Student: The target is a tail assembly chaperone protein: MENKKIVSIQDLIKNKEAIQERKNKLYDIEIPNFGVVTVKQPTMGLVAEATKMDDGGDQYLIYESFVEPKLKDSALLKAYECSEPTDIVNKIFKAGEIAFISKAIMSCAGYGNDLKFKLHDELKN

The starting minibinder is: SREAELRKARRIVHLLEDAVAEGPAQMGTPPFQKGLARNAAFFKAVGDPELTRQFEALRAEVARQLQ

Modelled complex:
């Protein structure tokens, strides 16, 4: 049974903690033939910055969004001989995986998700 | 464009701040030092005094951590 509820101001006030917490949830991404990684939801500012880059936006988004493994780890970057921090993404992942992971990270924050919409009907029988 | 250059400069500063916070393990490596030199040339070309000051302060901190 579909329990669709019209959202009210009182709902937002009553459920403040749950509404805010859903924005902090972490997501696991299973990468075929590689393993499972954990990411956080990108902020709007991060997405905007990555989208505006001439190149390397996916790498920047991935670099900033990874929680586990921690891609900022200095010993990791040393081991992979990185000259720029975001090089680590290209050193670890295949080009197609980078595109896939970037899209998955965007989806965690709601980007590209299908939404249903219809004309508001103010008249009820 | 100039706007794109400034965005890139701010991003490089942010990334170097992260590297400084993570500690010196990678800092002494040839790749890191080469990247640092390349970025120094970029900030000189951009010519923004405040961003250059921020970058050079971080560069000095890298040198301190390597001592």
């Amino acid at each position: 049974m579909e329990n669709k509820k019209i959202v009210s101001i009182q709902d937002l006030i009553k459920n403040k903690e749950a509404i805010q917490e859903r924005k902090n949830k972490l997501y696991d991404i299973e990468i075929p033939n590689f393993g499972v990684v954990t990411v956080k939801q990108p902020t709007m500012g991060l997405v905007a910055e990555a989208t505006k880059m001439d190149d390397g936006g996916d790498q920047y988004l991935i670099y900033e969004s990874f929680v586990e493994p921690k891609l900022k780890d200095s010993a990791l970057l040393k081991a992979y001989e990185c000259s720029e921090p975001t090089d680590i993404v290209n050193k670890i992942f295949k080009a197609g995986e980078i595109a896939f992971i970037s899209k998955a990270i965007m989806s965690c924050a709601g980007y590209g998700n299908d939404l249903k919409f219809k004309l508001h009907d103010e008249l009820k029988n | 464009s100039r706007e794109a250059e400034l965005r890139k400069a701010r991003r490089i500063v942010h990334l170097l701040e992260d590297a400084v916070a993570e500690g010196p393990a990678q800092m002494g490596t040839p790749p890191f030092q080469k990247g640092l030199a390349r970025n120094a040339a970029f900030f000189k070309a951009v010519g923004d005094p405040e961003l250059t000051r921020q970058f050079e302060a971080l560069r000095a901190e890298v040198a301190r951590q390597l001592q």

All structures and effects on binding here are computed predictions, not measurements.

How does changing the binder's arginine 7 to valine and glutamate 22 to glutamine compare with the start?

Tutor: It probably underperforms that baseline by a wide margin. Val7 loses the packing Arg7 has against target Lys52. Gln22 still rests on target Lys72, but being neutral, it offers target Lys70 a hydrogen bond in place of a salt bridge. Elsewhere, binder Arg38 and Asn39 lose hydrogen bonds to target Ser83 and Glu84. Either substitution could be responsible.

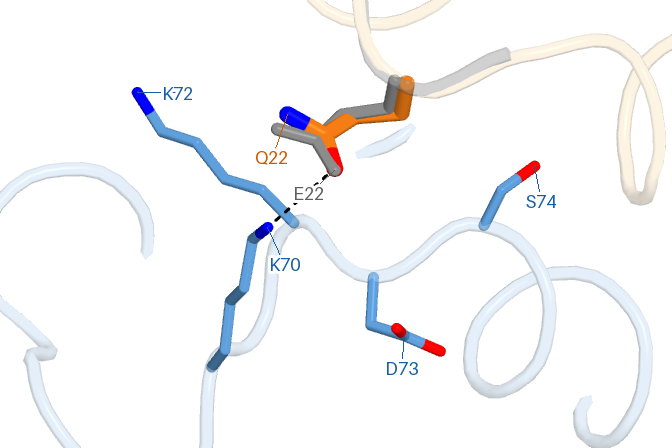
Glutamate 22 to glutamine beside target Lys70 and Lys72, with the old side chain gray, the new one orange and target residues blue. In every panel, a dashed line is a polar contact in that particular model; only those that persist from model to model count as bonds in the text.

Student: Does alanine 25 to serine with threonine 29 to tryptophan cost any binding?

Tutor: Yes, a large loss is predicted. In the baseline, Ala25 lies against target Ser74 and hydrogen-bonds to it through the backbone, while Thr29, in a loop, leans on target Lys78. The variant cannot be placed reliably, so crowding by the larger side chains is only a guess.

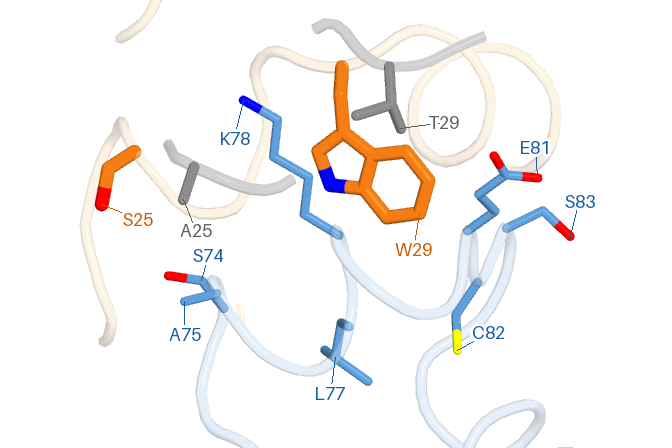
Alanine 25 to serine and threonine 29 to tryptophan, near target Ser74 and Lys78.

Student: Would leucine 15 to alanine with alanine 25 to methionine be a gain or a loss?

Tutor: A large predicted loss. Leu15, on the binder's first helix, sits against target Tyr60, Tyr63 and Pro85. Alanine may be too short to cover that hydrophobic patch, and methionine may fit poorly by target Ser74, but the variant's contacts are uncertain.

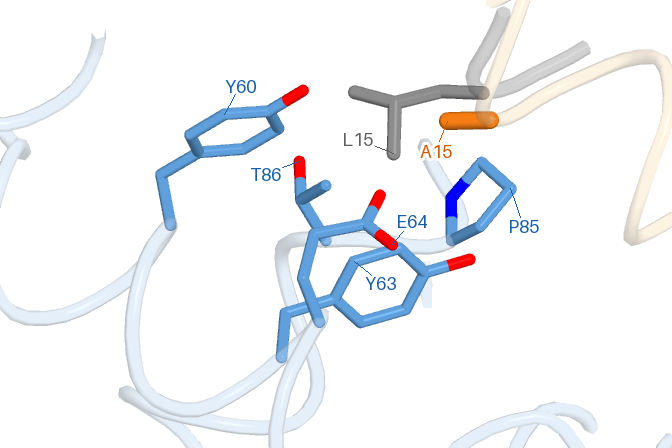
Leucine 15 to alanine, with target Tyr60, Tyr63 and Pro85.

Student: How does phenylalanine 32 to histidine compare with the baseline?

Tutor: It probably underperforms. Either ring, on the third helix, only grazes target Cys82 and Ser83, so direct contacts explain little. Binder Leu15 loses its packing against target Pro85, hinting that Phe32 helps hold the binder's shape.

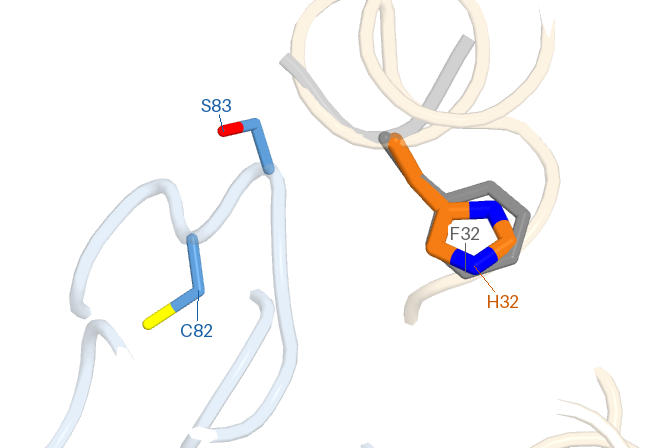
Phenylalanine 32 to histidine, near target Cys82 and Ser83.

Student: Is there a cost to arginine 7 to tryptophan with aspartate 18 to phenylalanine?

Tutor: Yes, predicted binding falls sharply. Arg7 normally meets target Lys52, and Asp18 forms a salt bridge with target Lys72. Phenylalanine would remove a negative charge near target Glu64, but also that bridge. No dependable complex emerges to show what either ring does.

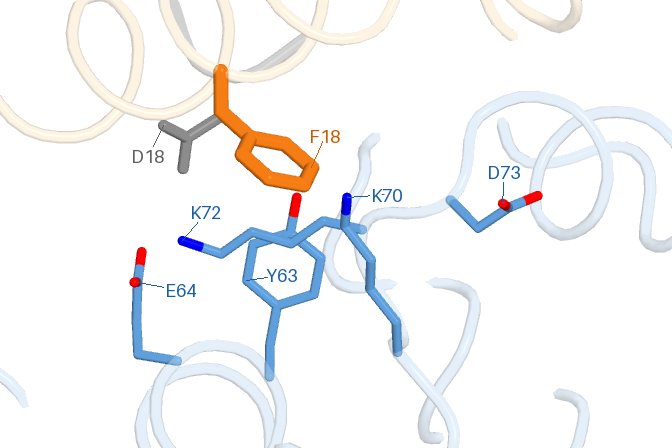
Aspartate 18 to phenylalanine, overlaid on the earlier design's pose, with target Glu64 and Lys72.

Student: Is histidine 14 to arginine with alanine 19 to serine a gain or a loss?

Tutor: A predicted gain, and this variant becomes the baseline. His14 hydrogen-bonds to target Glu64, whereas the longer, positive Arg14 makes a salt bridge with target Glu49 and a hydrogen bond to target Tyr60. Ser19 brushes target Pro85, where Ala19 has no lasting contact. The backbone hydrogen bonds from binder Gly23 and Ala25 to target Ser74 disappear. The new salt bridge is a plausible cause, but the substitutions come together.

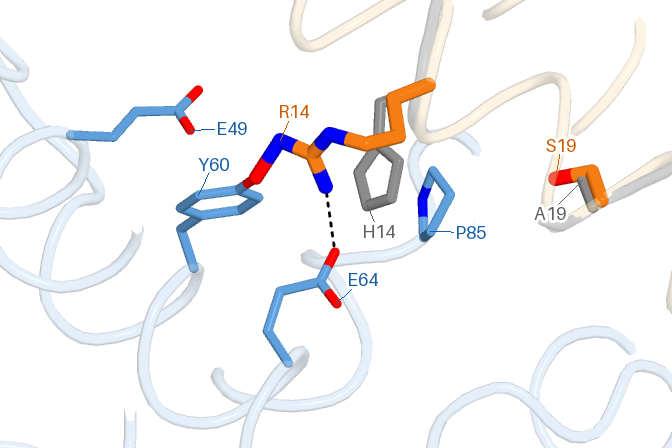
Histidine 14 to arginine and alanine 19 to serine, with target Glu49, Tyr60, Glu64 and Pro85.

Student: How does arginine 11 to phenylalanine fare against this baseline?

Tutor: It probably does far worse. Phe11 keeps this first-helix position's packing against target Met53 and Tyr60, but loses the salt bridge to target Glu49. Although contacts also shift elsewhere, this suggests that the site needs charge as well as nonpolar surface.

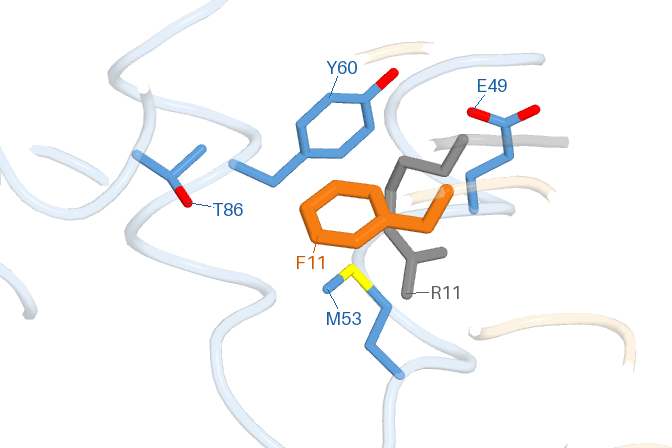
Arginine 11 to phenylalanine, with target Glu49, Met53 and Tyr60.

Student: Does leucine 15 to asparagine cost anything?

Tutor: Yes, binding is expected to weaken. Leu15 now nestles against target Tyr63 and Pro85, which Asn15 only skims. A polar amide seems a poor match for those rings, even though binder Gly23 and Ala25 regain their backbone hydrogen bonds to target Ser74.

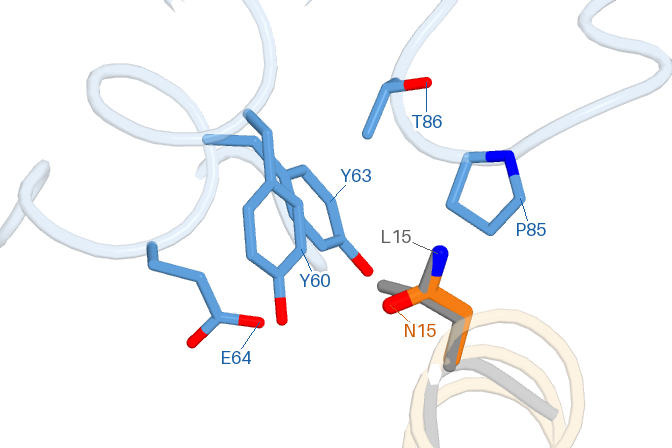
Leucine 15 to asparagine, with target Tyr60, Tyr63 and Pro85.

Student: Would leucine 15 to phenylalanine with glutamate 22 to lysine help or hurt?

Tutor: It is predicted to hurt badly. Lys22 puts a positive charge where Glu22 meets target Lys70 and Lys72, and rigid Phe15 may not fit leucine's place by target Tyr63 and Pro85. Both reasons are inferences, since the variant has no reliable placement.

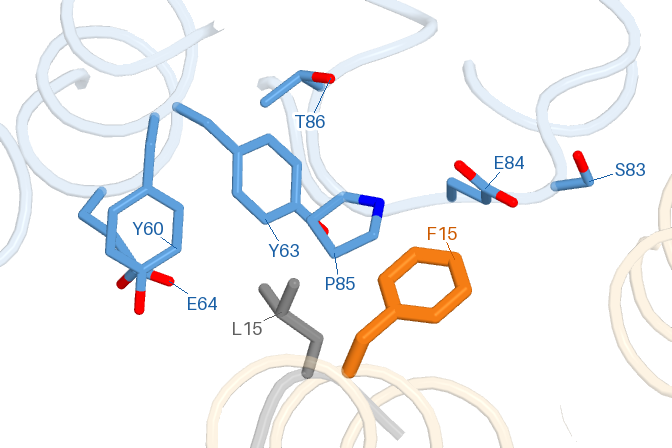
Leucine 15 to phenylalanine, with target Tyr60, Tyr63 and Pro85.

Student: How would you rate arginine 7 to glutamate with aspartate 18 to glutamate?

Tutor: It probably falls far below the baseline. Charge offers no easy explanation: Glu7 might attract target Lys52, which Arg7 rests on, and Glu18 keeps the charge that pairs with target Lys72. Side-chain length may matter, but the modelled complex is too uncertain to tell.

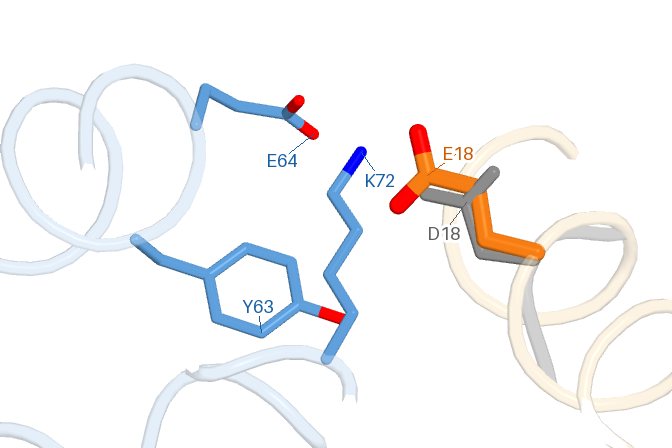
Aspartate 18 to glutamate, overlaid on the earlier design's pose, with target Tyr63, Glu64 and Lys72.

Student: Do we give up binding with glutamate 22 to glutamine and phenylalanine 32 to lysine?

Tutor: Yes, a great deal in the prediction. Gln22 cannot keep the salt bridge to target Lys70, and Lys32 puts a charge in place of a ring that hardly meets the target but may support the fold. The new contacts are unresolved, so neither takes the blame alone.

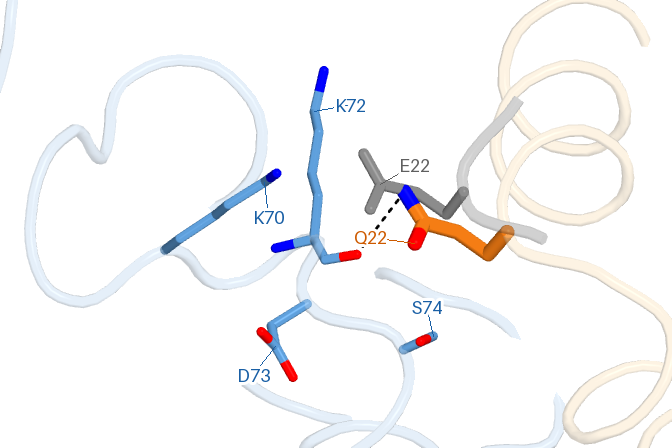
Glutamate 22 to glutamine, with target Lys70, Lys72 and Asp73.

Student: Is alanine 25 to methionine with threonine 29 to tyrosine a gain or a loss?

Tutor: A large computed loss. Ala25 now lightly touches target Ser74, Ala75 and Lys78, and Thr29 leans on that lysine. As with the earlier enlargement of this pair, no trustworthy arrangement results, which suggests limited room.

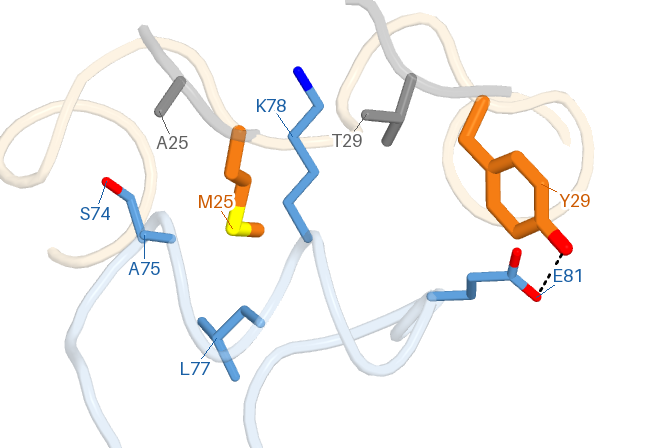
Alanine 25 to methionine and threonine 29 to tyrosine, with target Ser74, Ala75 and Lys78.

Student: How does glutamine 26 to tryptophan compare?

Tutor: It probably outperforms the baseline, and it is carried forward. Gln26, on the second helix, lies against target Leu77 and Lys78 and hydrogen-bonds to the backbone of target Cys82. Trp26 keeps all that, extends the packing to target Ser74, Cys82, Glu84 and Pro85, and adds a backbone hydrogen bond to that serine. Binder Leu15 also regains target Tyr60. The broad indole ring seems to fill available space while still offering a hydrogen-bond donor.

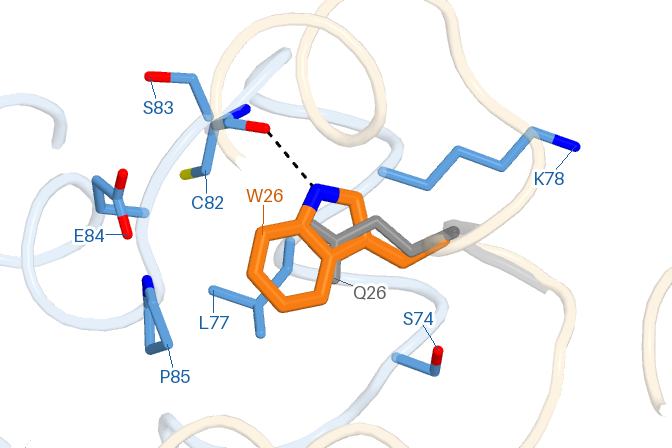
Glutamine 26 to tryptophan, with target Ser74, Leu77, Lys78, Cys82 and Pro85.

Student: Does arginine 14 to histidine with valine 20 to leucine cost anything?

Tutor: No, predicted binding roughly holds, and the baseline stays as it is. His14 returns to target Glu64, giving up arginine's links to target Glu49 and Tyr60. Neither Val20 nor Leu20 makes lasting contact with the target. Arg14 thus looks dispensable in this setting, a reason for caution in crediting it with the earlier gain.

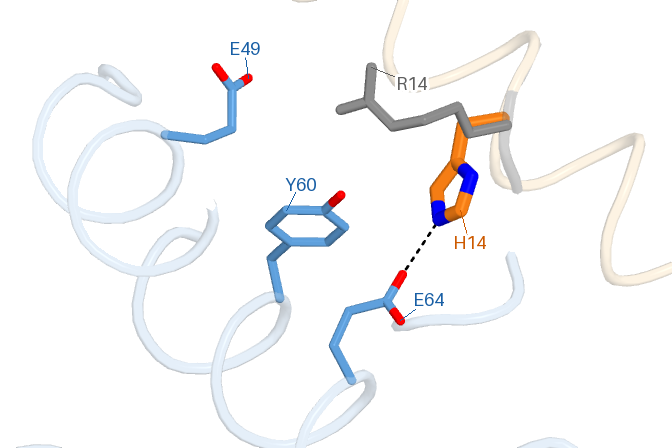
Arginine 14 to histidine, with target Glu49, Tyr60 and Glu64.

Student: Would phenylalanine 43 to leucine be a gain or a loss?

Tutor: Neither, by prediction, so Phe43 stays. This third-helix position has no consistent contact with the target before or after, and leucine presumably serves about as well within the binder.

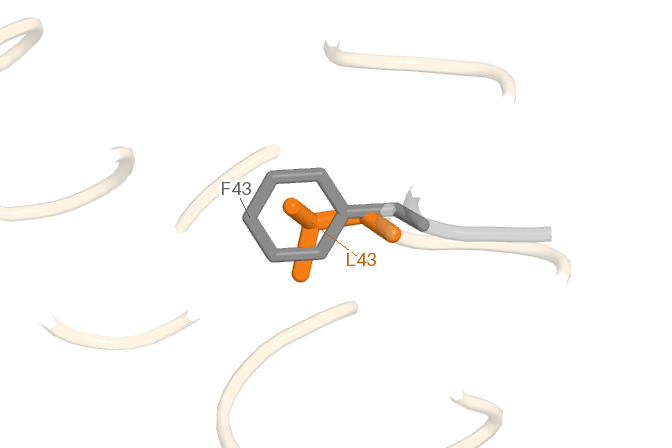
Phenylalanine 43 to leucine, with no target residue close enough to draw.

Student: How does arginine 11 to tryptophan measure up?

Tutor: It probably underperforms the baseline severely. Like phenylalanine, Trp11 still covers target Met53 and Tyr60 but forfeits the salt bridge to target Glu49, again pointing to charge. Binder Trp26 also loses its backbone hydrogen bond to target Ser74.

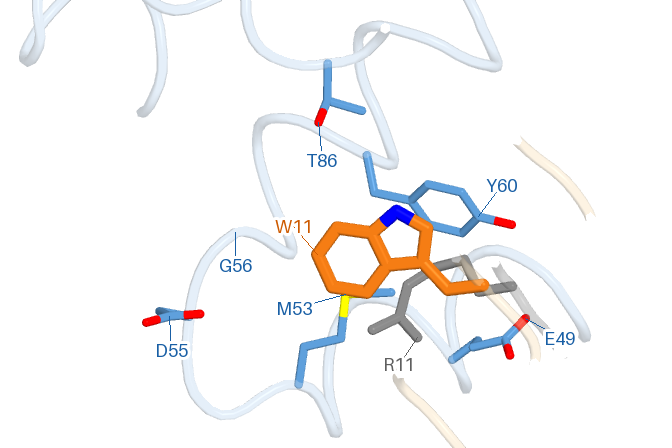
Arginine 11 to tryptophan, with target Glu49, Met53 and Tyr60.

Student: Which design comes out best overall?

Tutor: The one combining histidine 14 to arginine, alanine 19 to serine and glutamine 26 to tryptophan. It is predicted to bind better than the start, with a confidently modelled interface: SREAELRKARRIVRLLEDSVAEGPAWMGTPPFQKGLARNAAFFKAVGDPELTRQFEALRAEVARQLQ

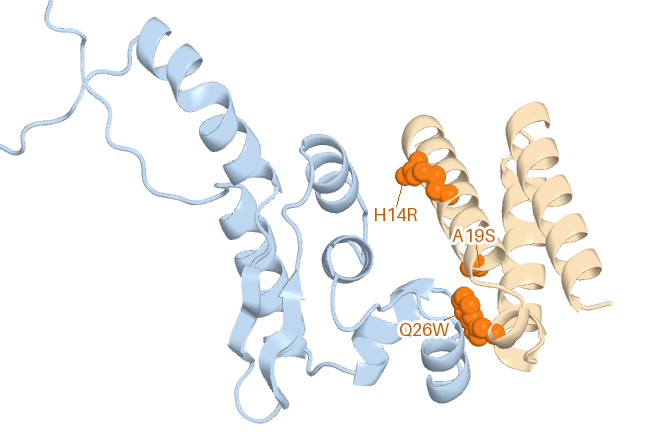
The final complex, with the target pale blue, the binder pale orange and the side chains that differ from the start as orange spheres.

Student: What does this target want from a binder?

Tutor: The predictions favor a first helix with hydrophobic Leu15 against target Tyr60, Tyr63 and Pro85, flanked by complementary charges. On one side, positive Arg11 pairs with target Glu49; Arg14 joins it, though histidine seems tolerated there. On the other, negative Asp18 and Glu22 pair with target Lys72 and Lys70. Those acids, and Arg7 against target Lys52, look worth keeping, although their evidence comes only from paired substitutions.

On the second helix, the predictions favor Trp26, a large aromatic that also hydrogen-bonds. On the third, binder Pro31, Arg38 and Asn39 meet the target loop from Glu81 to Glu84, but no variant tests them. The predictions argue against aromatics at binder position 11, a small or polar residue at 15, enlarging 25 and 29 together, and polar replacements for Phe32.